# A helical minibinder against a Streptomyces ATP/GTP-binding protein

The target was an ATP/GTP-binding protein from Streptomyces, possibly a single domain of it: MLLRGPQIGITPKPGGKGVTGMPVYMWTETGPETYGPNTASAAAGGISVTATAKVSKIVWSMGDGKTVTCTTAGTPYKAEYGKKPSPDCGHRYDKPSSTTGSGTYKVTATSTWSIDWQVTGGAQAGQLTEVRTSSVDINVAEVQVLN

The starting design was a minibinder of 75 residues: MLEDFEEYKKLVESMKDPRKRLIAILALKIAEVFSGDFEEYRRRAENGEKFDEETEEDARRAFRMAMKIAREVAR

Structure prediction before any mutation:
Amino acid sequence: MLLRGPQIGITPKPGGKGVTGMPVYMWTETGPETYGPNTASAAAGGISVTATAKVSKIVWSMGDGKTVTCTTAGTPYKAEYGKKPSPDCGHRYDKPSSTTGSGTYKVTATSTWSIDWQVTGGAQAGQLTEVRTSSVDINVAEVQVLN
Amino acid sequence: MLEDFEEYKKLVESMKDPRKRLIAILALKIAEVFSGDFEEYRRRAENGEKFDEETEEDARRAFRMAMKIAREVAR
């Protein structure tokens, strides 16, 4: 199965409106193509090679000049969490997205896939990394303080 | 895309050990599973077919992954 970028989950949802100071949750849907594990094998001439790929981290560029490195898939937001920050992969915006040229924050999630390969019955093995990227745009409005 | 395949082919052909060459060839097959069918794209490109940008990127990823493994095997 292909190695893909994150299937981005985020609050506020793309097309929805967030608010400055409110916790943002970032996550990815999990599966072989988005987070792993994802295993592939090939064999010929009495030799077999097997590779297993899994995401080791996701770096989130939040569009406000800040980045967040997450070593988990993140926690999908649920309304019952209210104003609690994400336990493992979150952010807060200090300024509204109207301060950008586009009016939105472009959130870019870059997965690092760690791939371990080995030759069955042989000594040859190794590890490599690959990156995959996904992006979404979100809107964040400023909180108004009322007396 | 065809230049990338020629670079990979030259690396594999430079391997004197037939076992290492076979491992490198199998690595390309694995890279195609993870990144897209590079060998099929190569044949279609040689026949003059043009691809969209996403298909081209998939082929480049497969070739580059295969190259990384082949270089490890060649050491």

The site lay mainly on target strands. An alanine-rich stretch from N38 to A44 adjoined I47, V49, A51 and A53, with I115, W117, V119, L128, E130 and R132 alongside and L3 on a loop. The binder met this surface with its second and fourth helices.

All structures and shifts in binding described here were computed, not measured. Every change was made in the binder, and each variant was built from the running best and compared with it.

## 1. I30T and F34A

The variant with I30T and F34A, both in helix 2, ranked far worse. F34 had lain against target L3, N38, T39, A40, A51 and A53, with a backbone hydrogen bond to L3, whereas alanine held no lasting contact. T30 formed hydrogen bonds to the target backbone at A42 and V49, but made a nonpolar patch more polar. Losing the ring's buried surface was a plausible cause, although the two effects were not separated.

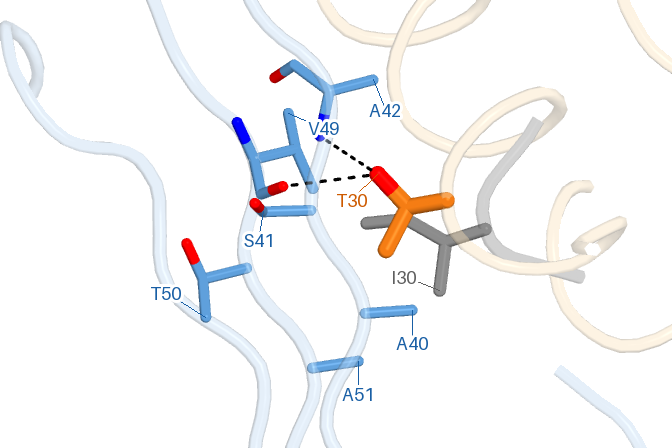
I30T near target A40, A42, V49 and A51, with the old side chain gray, the new one orange and target residues blue. Here and below, any dashes link polar atoms that lie close in one sampled model; the description keeps to bonds found in a majority of the models.

## 2. L22N and K29H

With L22N and K29H in helix 2, predicted binding stayed about the same. L22 had covered target A44, G45 and I47, while asparagine only grazed I47. Histidine likewise loosened the contact K29 had made with target A42. These contacts apparently contributed little, and the starting design remained the running best.

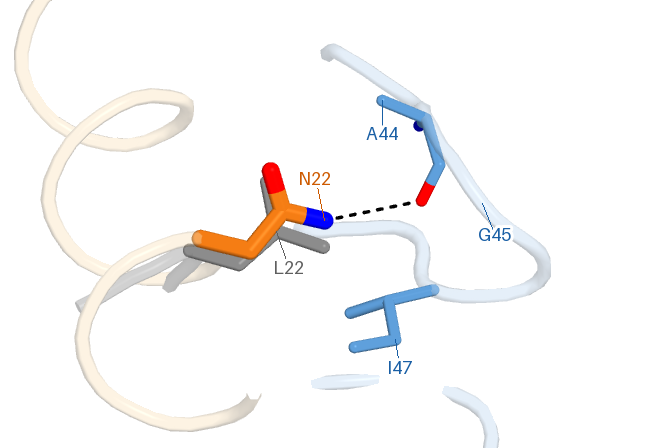
L22N beside target A44, G45 and I47.

## 3. I30V and K68E

Combining I30V in helix 2 with K68E in helix 4 was predicted to strengthen binding. Valine kept target A40, S41 and V49 and exchanged A51 for A42, so a shorter nonpolar side chain may have sat more comfortably there. E68 still touched target L128 but lacked the lysine's salt bridge to E130 and hydrogen bond to the T129 backbone. Neither change could be credited alone, and both entered the running best.

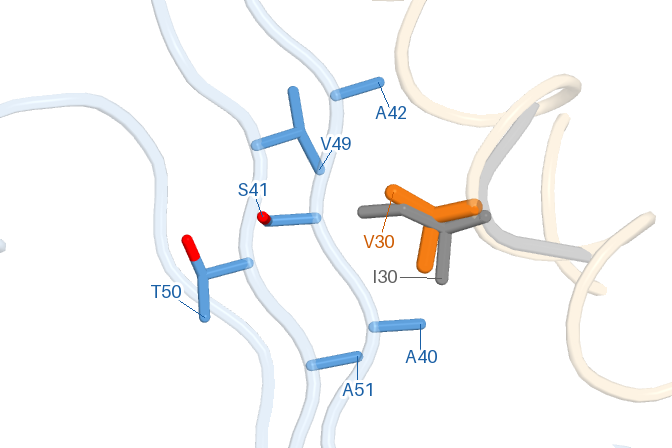
I30V among target A40, S41, A42, V49 and A51.

## 4. L26V and R64A

The modelled interface deteriorated sharply with L26V in helix 2 and R64A in helix 4. Valine retained target A42, A43 and V49 and picked up A44, but no longer reached I47. Alanine removed only the faint contact of R64 with target T129 and E130. Leucine's reach toward I47 may have mattered, though the arginine could also have contributed.

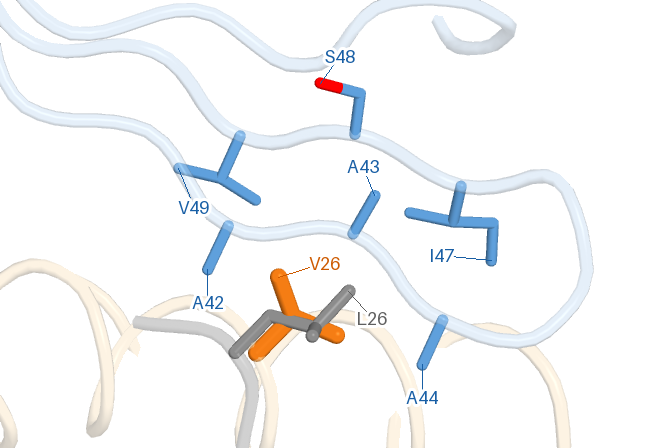
L26V near target A42, A43, A44, I47 and V49.

## 5. F38L and T55E

F38L in helix 3 and T55E in helix 4 were together expected to enhance affinity. Neither position held a persistent target contact before or after, so the contacts did not explain the gain. An effect on the binder's own fold or charge was possible. Both changes were carried into the running best.

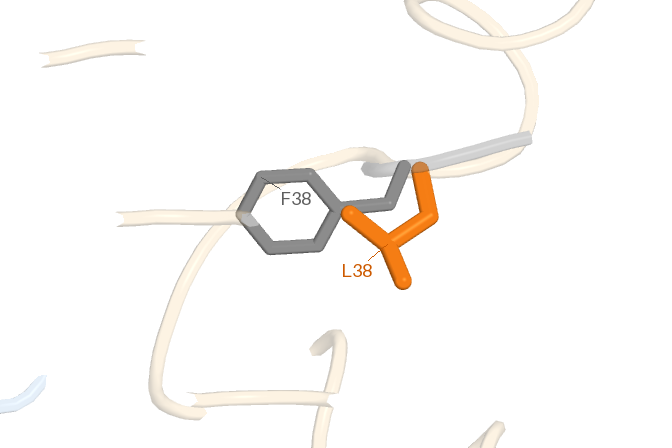
F38L, with no target residue close enough to be drawn.

## 6. E13K and E56L

The variant carrying E13K in helix 1 and E56L in helix 4 ranked worse. Both positions remained clear of the target, and the loss came despite a new salt bridge between binder R64 and target E130. Removing the glutamates made the binder more positive, but the contacts offered no explanation.

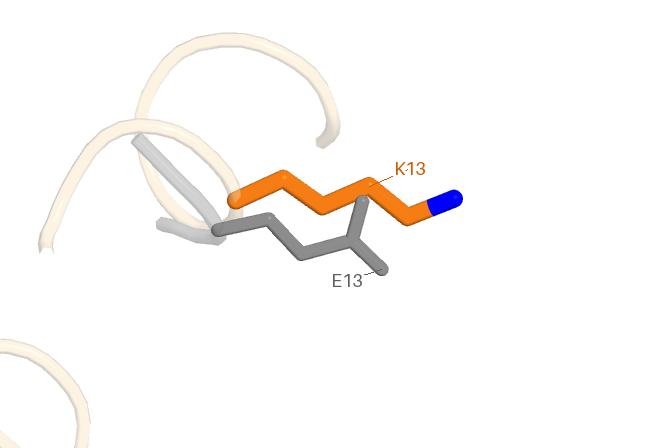
E13K, shown without target residues because none lay nearby.

## 7. D4E and I25Y

D4E in helix 1 with I25Y in helix 2 ranked far worse, and the variant could not be placed reliably on the target. Neither original residue had maintained a target contact. The bulky tyrosine might have disturbed the arrangement of the binder's helices, but this remained conjecture.

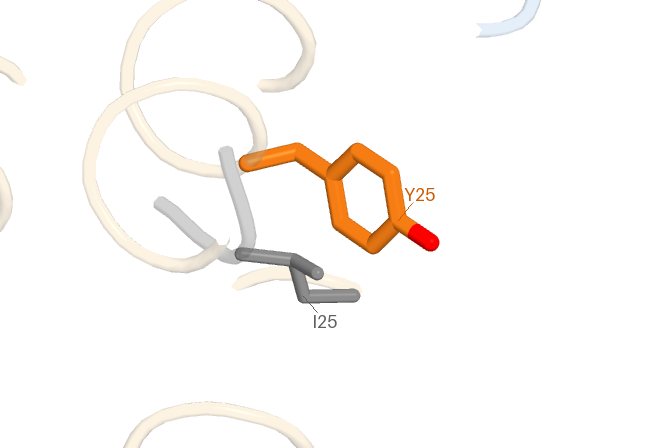
I25Y, with the variant laid onto the earlier design's pose and no target residue within drawing range.

## 8. E32G and V33I

E32G and V33I, neighbours in helix 2, left expected affinity essentially unchanged. Position 32 made no regular target contact with either residue. V33 had touched target M1 and A40, and isoleucine kept only A40, with a similar branched, nonpolar side chain. The pair was not retained.

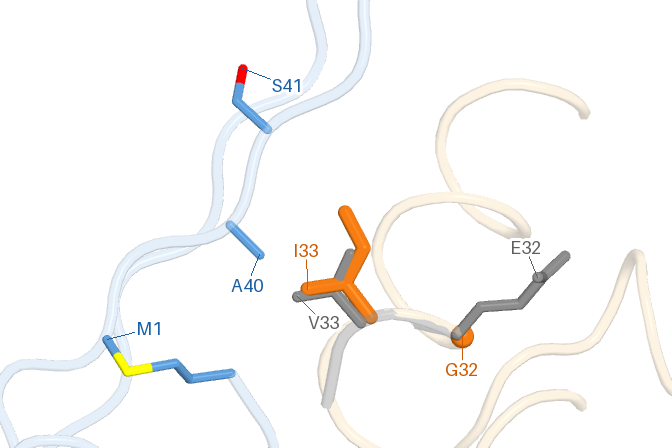
V33I and E32G near target M1, A40 and S41.

## 9. K9L and R75Q

With K9L in helix 1 and R75Q at the binder's C-terminus, the design was predicted to bind more weakly. Each change removed a positive charge, yet neither position engaged the target in either form. The contacts left the decline unexplained.

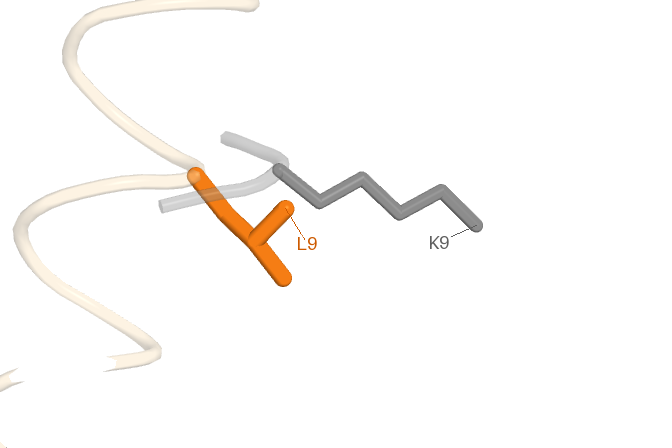
K9L, with no target residue near enough to show.

## 10. L26A and F34R

L26A and F34R in helix 2 were expected to reduce affinity. A26 kept target A43 and V49 but gave up A42 and I47. Arginine lost all the contacts of F34, including target L3, A51, A53 and I115, probably because a flexible, charged side chain suited that nonpolar patch poorly. The penalty was milder than in the variants containing L26V or F34A, so it did not follow simply from the side-chain bulk removed.

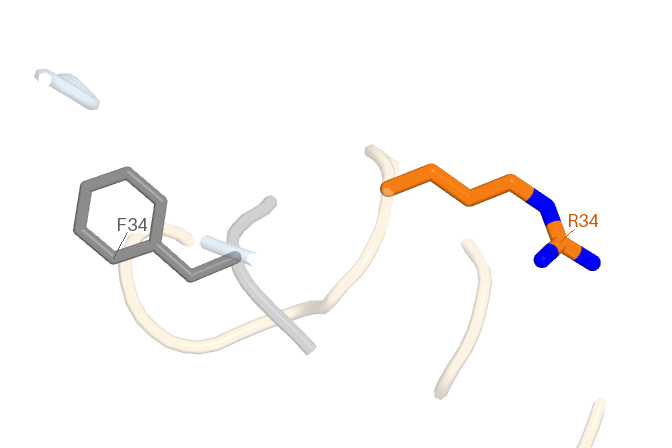
F34R, with the old binder laid onto the new pose and no target residue close enough to be drawn.

## 11. L22Q and I23L

Introducing L22Q and I23L into helix 2 was predicted to weaken binding severely, leaving no dependable model of the complex. L22 had rested against target A44 and I47, and I23 against V119. Since a polar asparagine had been tolerated at position 22, suspicion fell more on the altered branching at position 23, though glutamine was not cleared.

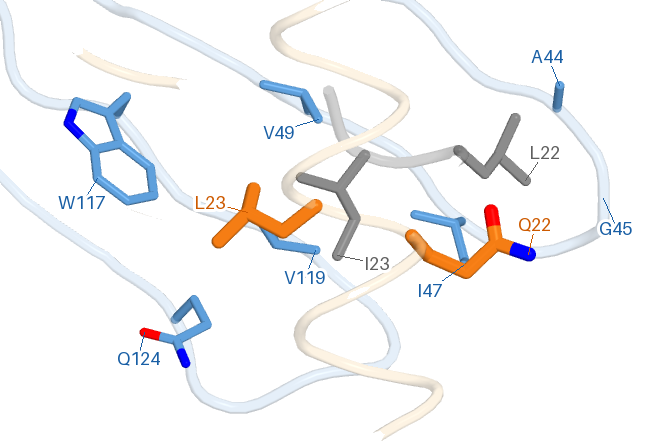
L22Q and I23L, laid onto the earlier design's pose, near target A44, I47, W117 and V119.

## 12. I23V and L26F

The helix 2 pair I23V and L26F ranked far worse, and its placement on the target was uncertain. Valine shortened the side chain that had met target V119, while phenylalanine put a rigid ring where leucine had fitted among A42, A43, I47 and V49. Either lost reach or crowding could have been responsible.

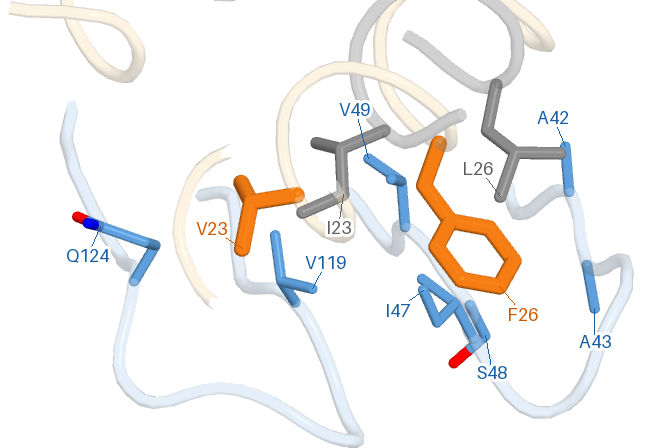
L26F and I23V, laid onto the earlier design's pose, beside target A42, A43, I47, V49 and V119.

## 13. V30L and R61V

V30L in helix 2 and R61V in helix 4 were predicted to make binding much weaker. Leucine reached target T50 and A51 but left A42. Valine traded the arginine's contact with target R132 for one with E130, and binder E57 formed a salt bridge to R132. Relieving the like-charge pairing was therefore not enough. Binder F34 lost target A53 and binder V73 lost W117, suggesting that the helices had settled differently.

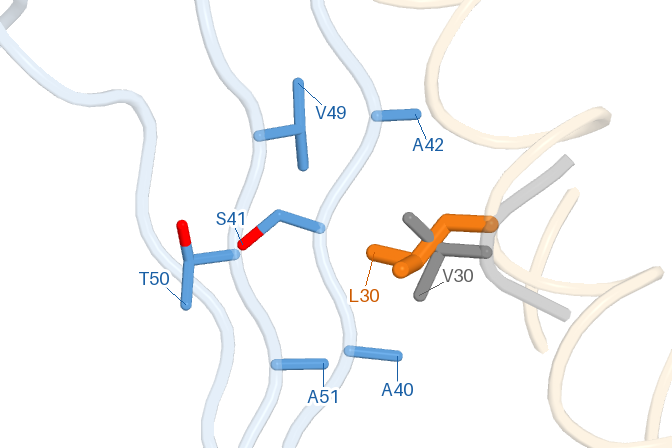
V30L among target A40, A42, V49, T50 and A51.

## 14. L26W and G36A

With L26W in helix 2 and G36A in the following loop, the design ranked far worse and its binding arrangement was unreliable. Tryptophan may have been too large for the space leucine filled near target A42, I47 and V49. G36 had only brushed target L2, but glycine permits backbone turns that alanine resists, so the loop might also have suffered.

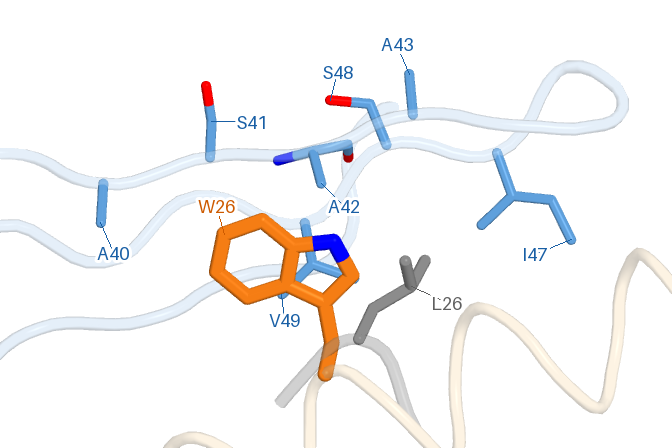
L26W near target A42, A43, I47 and V49.

## 15. V33I and E72K

V33I in helix 2 with E72K in helix 4 made no appreciable difference to predicted binding. I33 again kept target A40 and lost M1. Lysine lay against target W117, as glutamate had, and added a hydrogen bond to the A125 backbone. Tolerance of either charge suggested that the contact relied on the side chain's hydrocarbon portion. The running best stood.

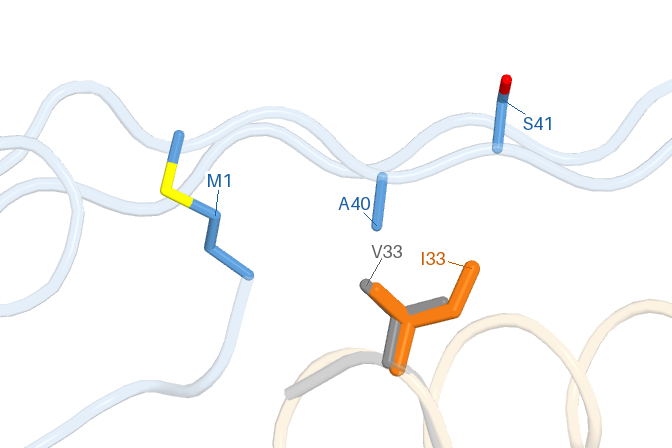
V33I alongside target M1, A40 and S41.

## 16. V33I and D52S

Pairing V33I with the loop change D52S gave a variant that ranked about the same. Isoleucine once more touched target A40 without M1, and position 52 stayed off the interface. Across these differing partners, isoleucine appeared to be a neutral substitute for valine. Neither change was adopted.

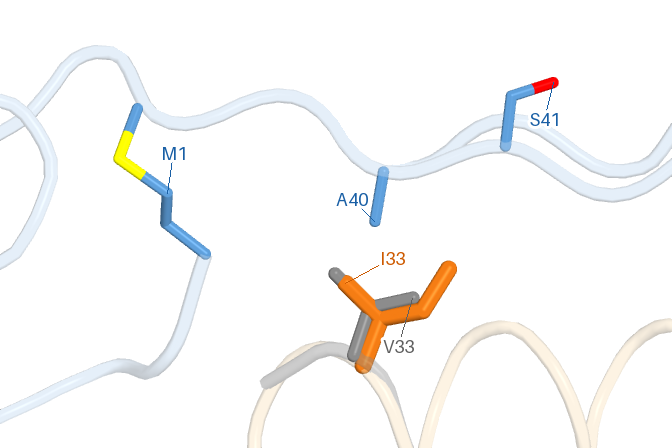
V33I next to target M1, A40 and S41.

## 17. G36L and R61Y

The modelled interface deteriorated greatly with G36L in the loop after helix 2 and R61Y in helix 4. L36, like glycine, only skimmed target L2. Tyrosine kept target R132 without the charge repulsion and spread onto L3, I115 and E130, while binder L22 lost I47. Broader contact thus did not ensure a better result. Loop strain or displacement by the ring was possible, but neither was isolated.

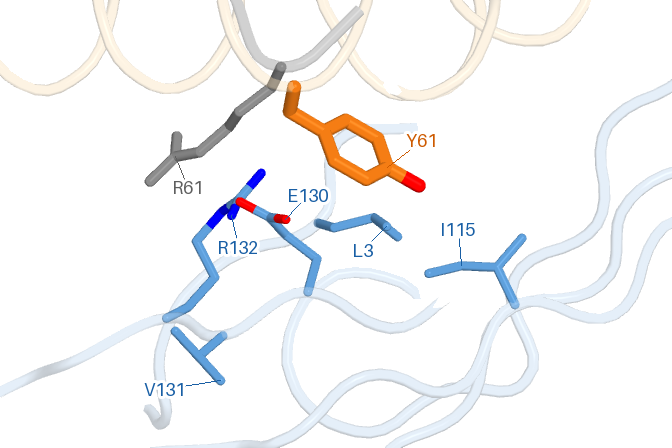
R61Y among target L3, I115, E130 and R132.

## 18. I23L and V73Q

I23L in helix 2 and V73Q in helix 4 were expected to reduce affinity substantially. L23 kept target V119 and gained I47, which binder L22 lost. V73 had nestled against target W117 and Q124, whereas glutamine made only glancing contact with these and V119. A polar amide probably covered the tryptophan less well, though I23L, also present in an earlier large decline, might have shared the blame.

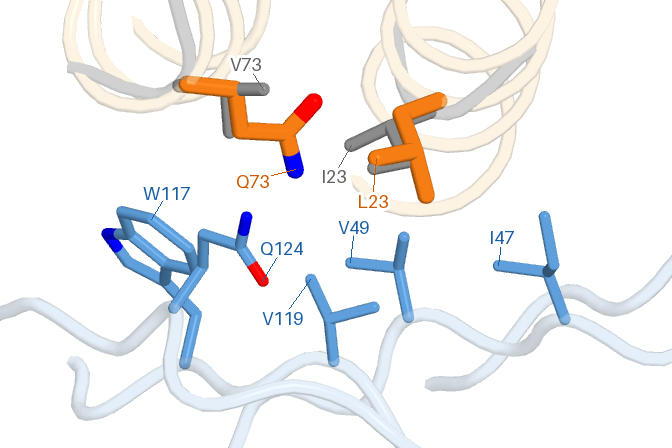
I23L and V73Q near target I47, W117, V119 and Q124.

## The resulting design and the site's preferences

The best design overall came from variant 5 and carried I30V, F38L, T55E and K68E: MLEDFEEYKKLVESMKDPRKRLIAILALKVAEVFSGDLEEYRRRAENGEKFDEEEEEDARRAFRMAMEIAREVAR

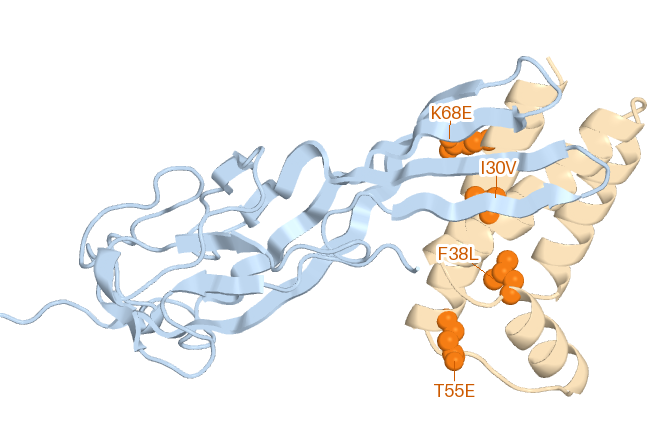
The whole final complex, with the target pale blue, the binder pale orange and side chains that differ from the start as orange spheres.

This design ranked far better than the start, and its interface was predicted with confidence. Because changes came in pairs, the preferences at individual positions remained inferences.

The predictions favored a closely fitted nonpolar face on binder helix 2: isoleucine at 23 against target V119, leucine at 26 against A42, A43, I47 and V49, valine at 30 over A40 and V49, and phenylalanine at 34 beside L3, A51 and I115. On helix 4, they favored keeping M65 and E68 against target L128, nonpolar I69 and V73 against W117, and R61 beside R132 despite the shared charge. Binder positions 22, 29, 33 and 72 allowed some latitude, and L38 with E55 helped from outside the interface.

The predictions disfavored variants that reshaped position 23, shrank or enlarged L26, put threonine or leucine at 30, removed the ring of F34, replaced G36 or R61, or put glutamine at 73. Extra hydrogen bonds and salt bridges did not reliably help, and the favored designs were those that preserved the fit of the central nonpolar side chains.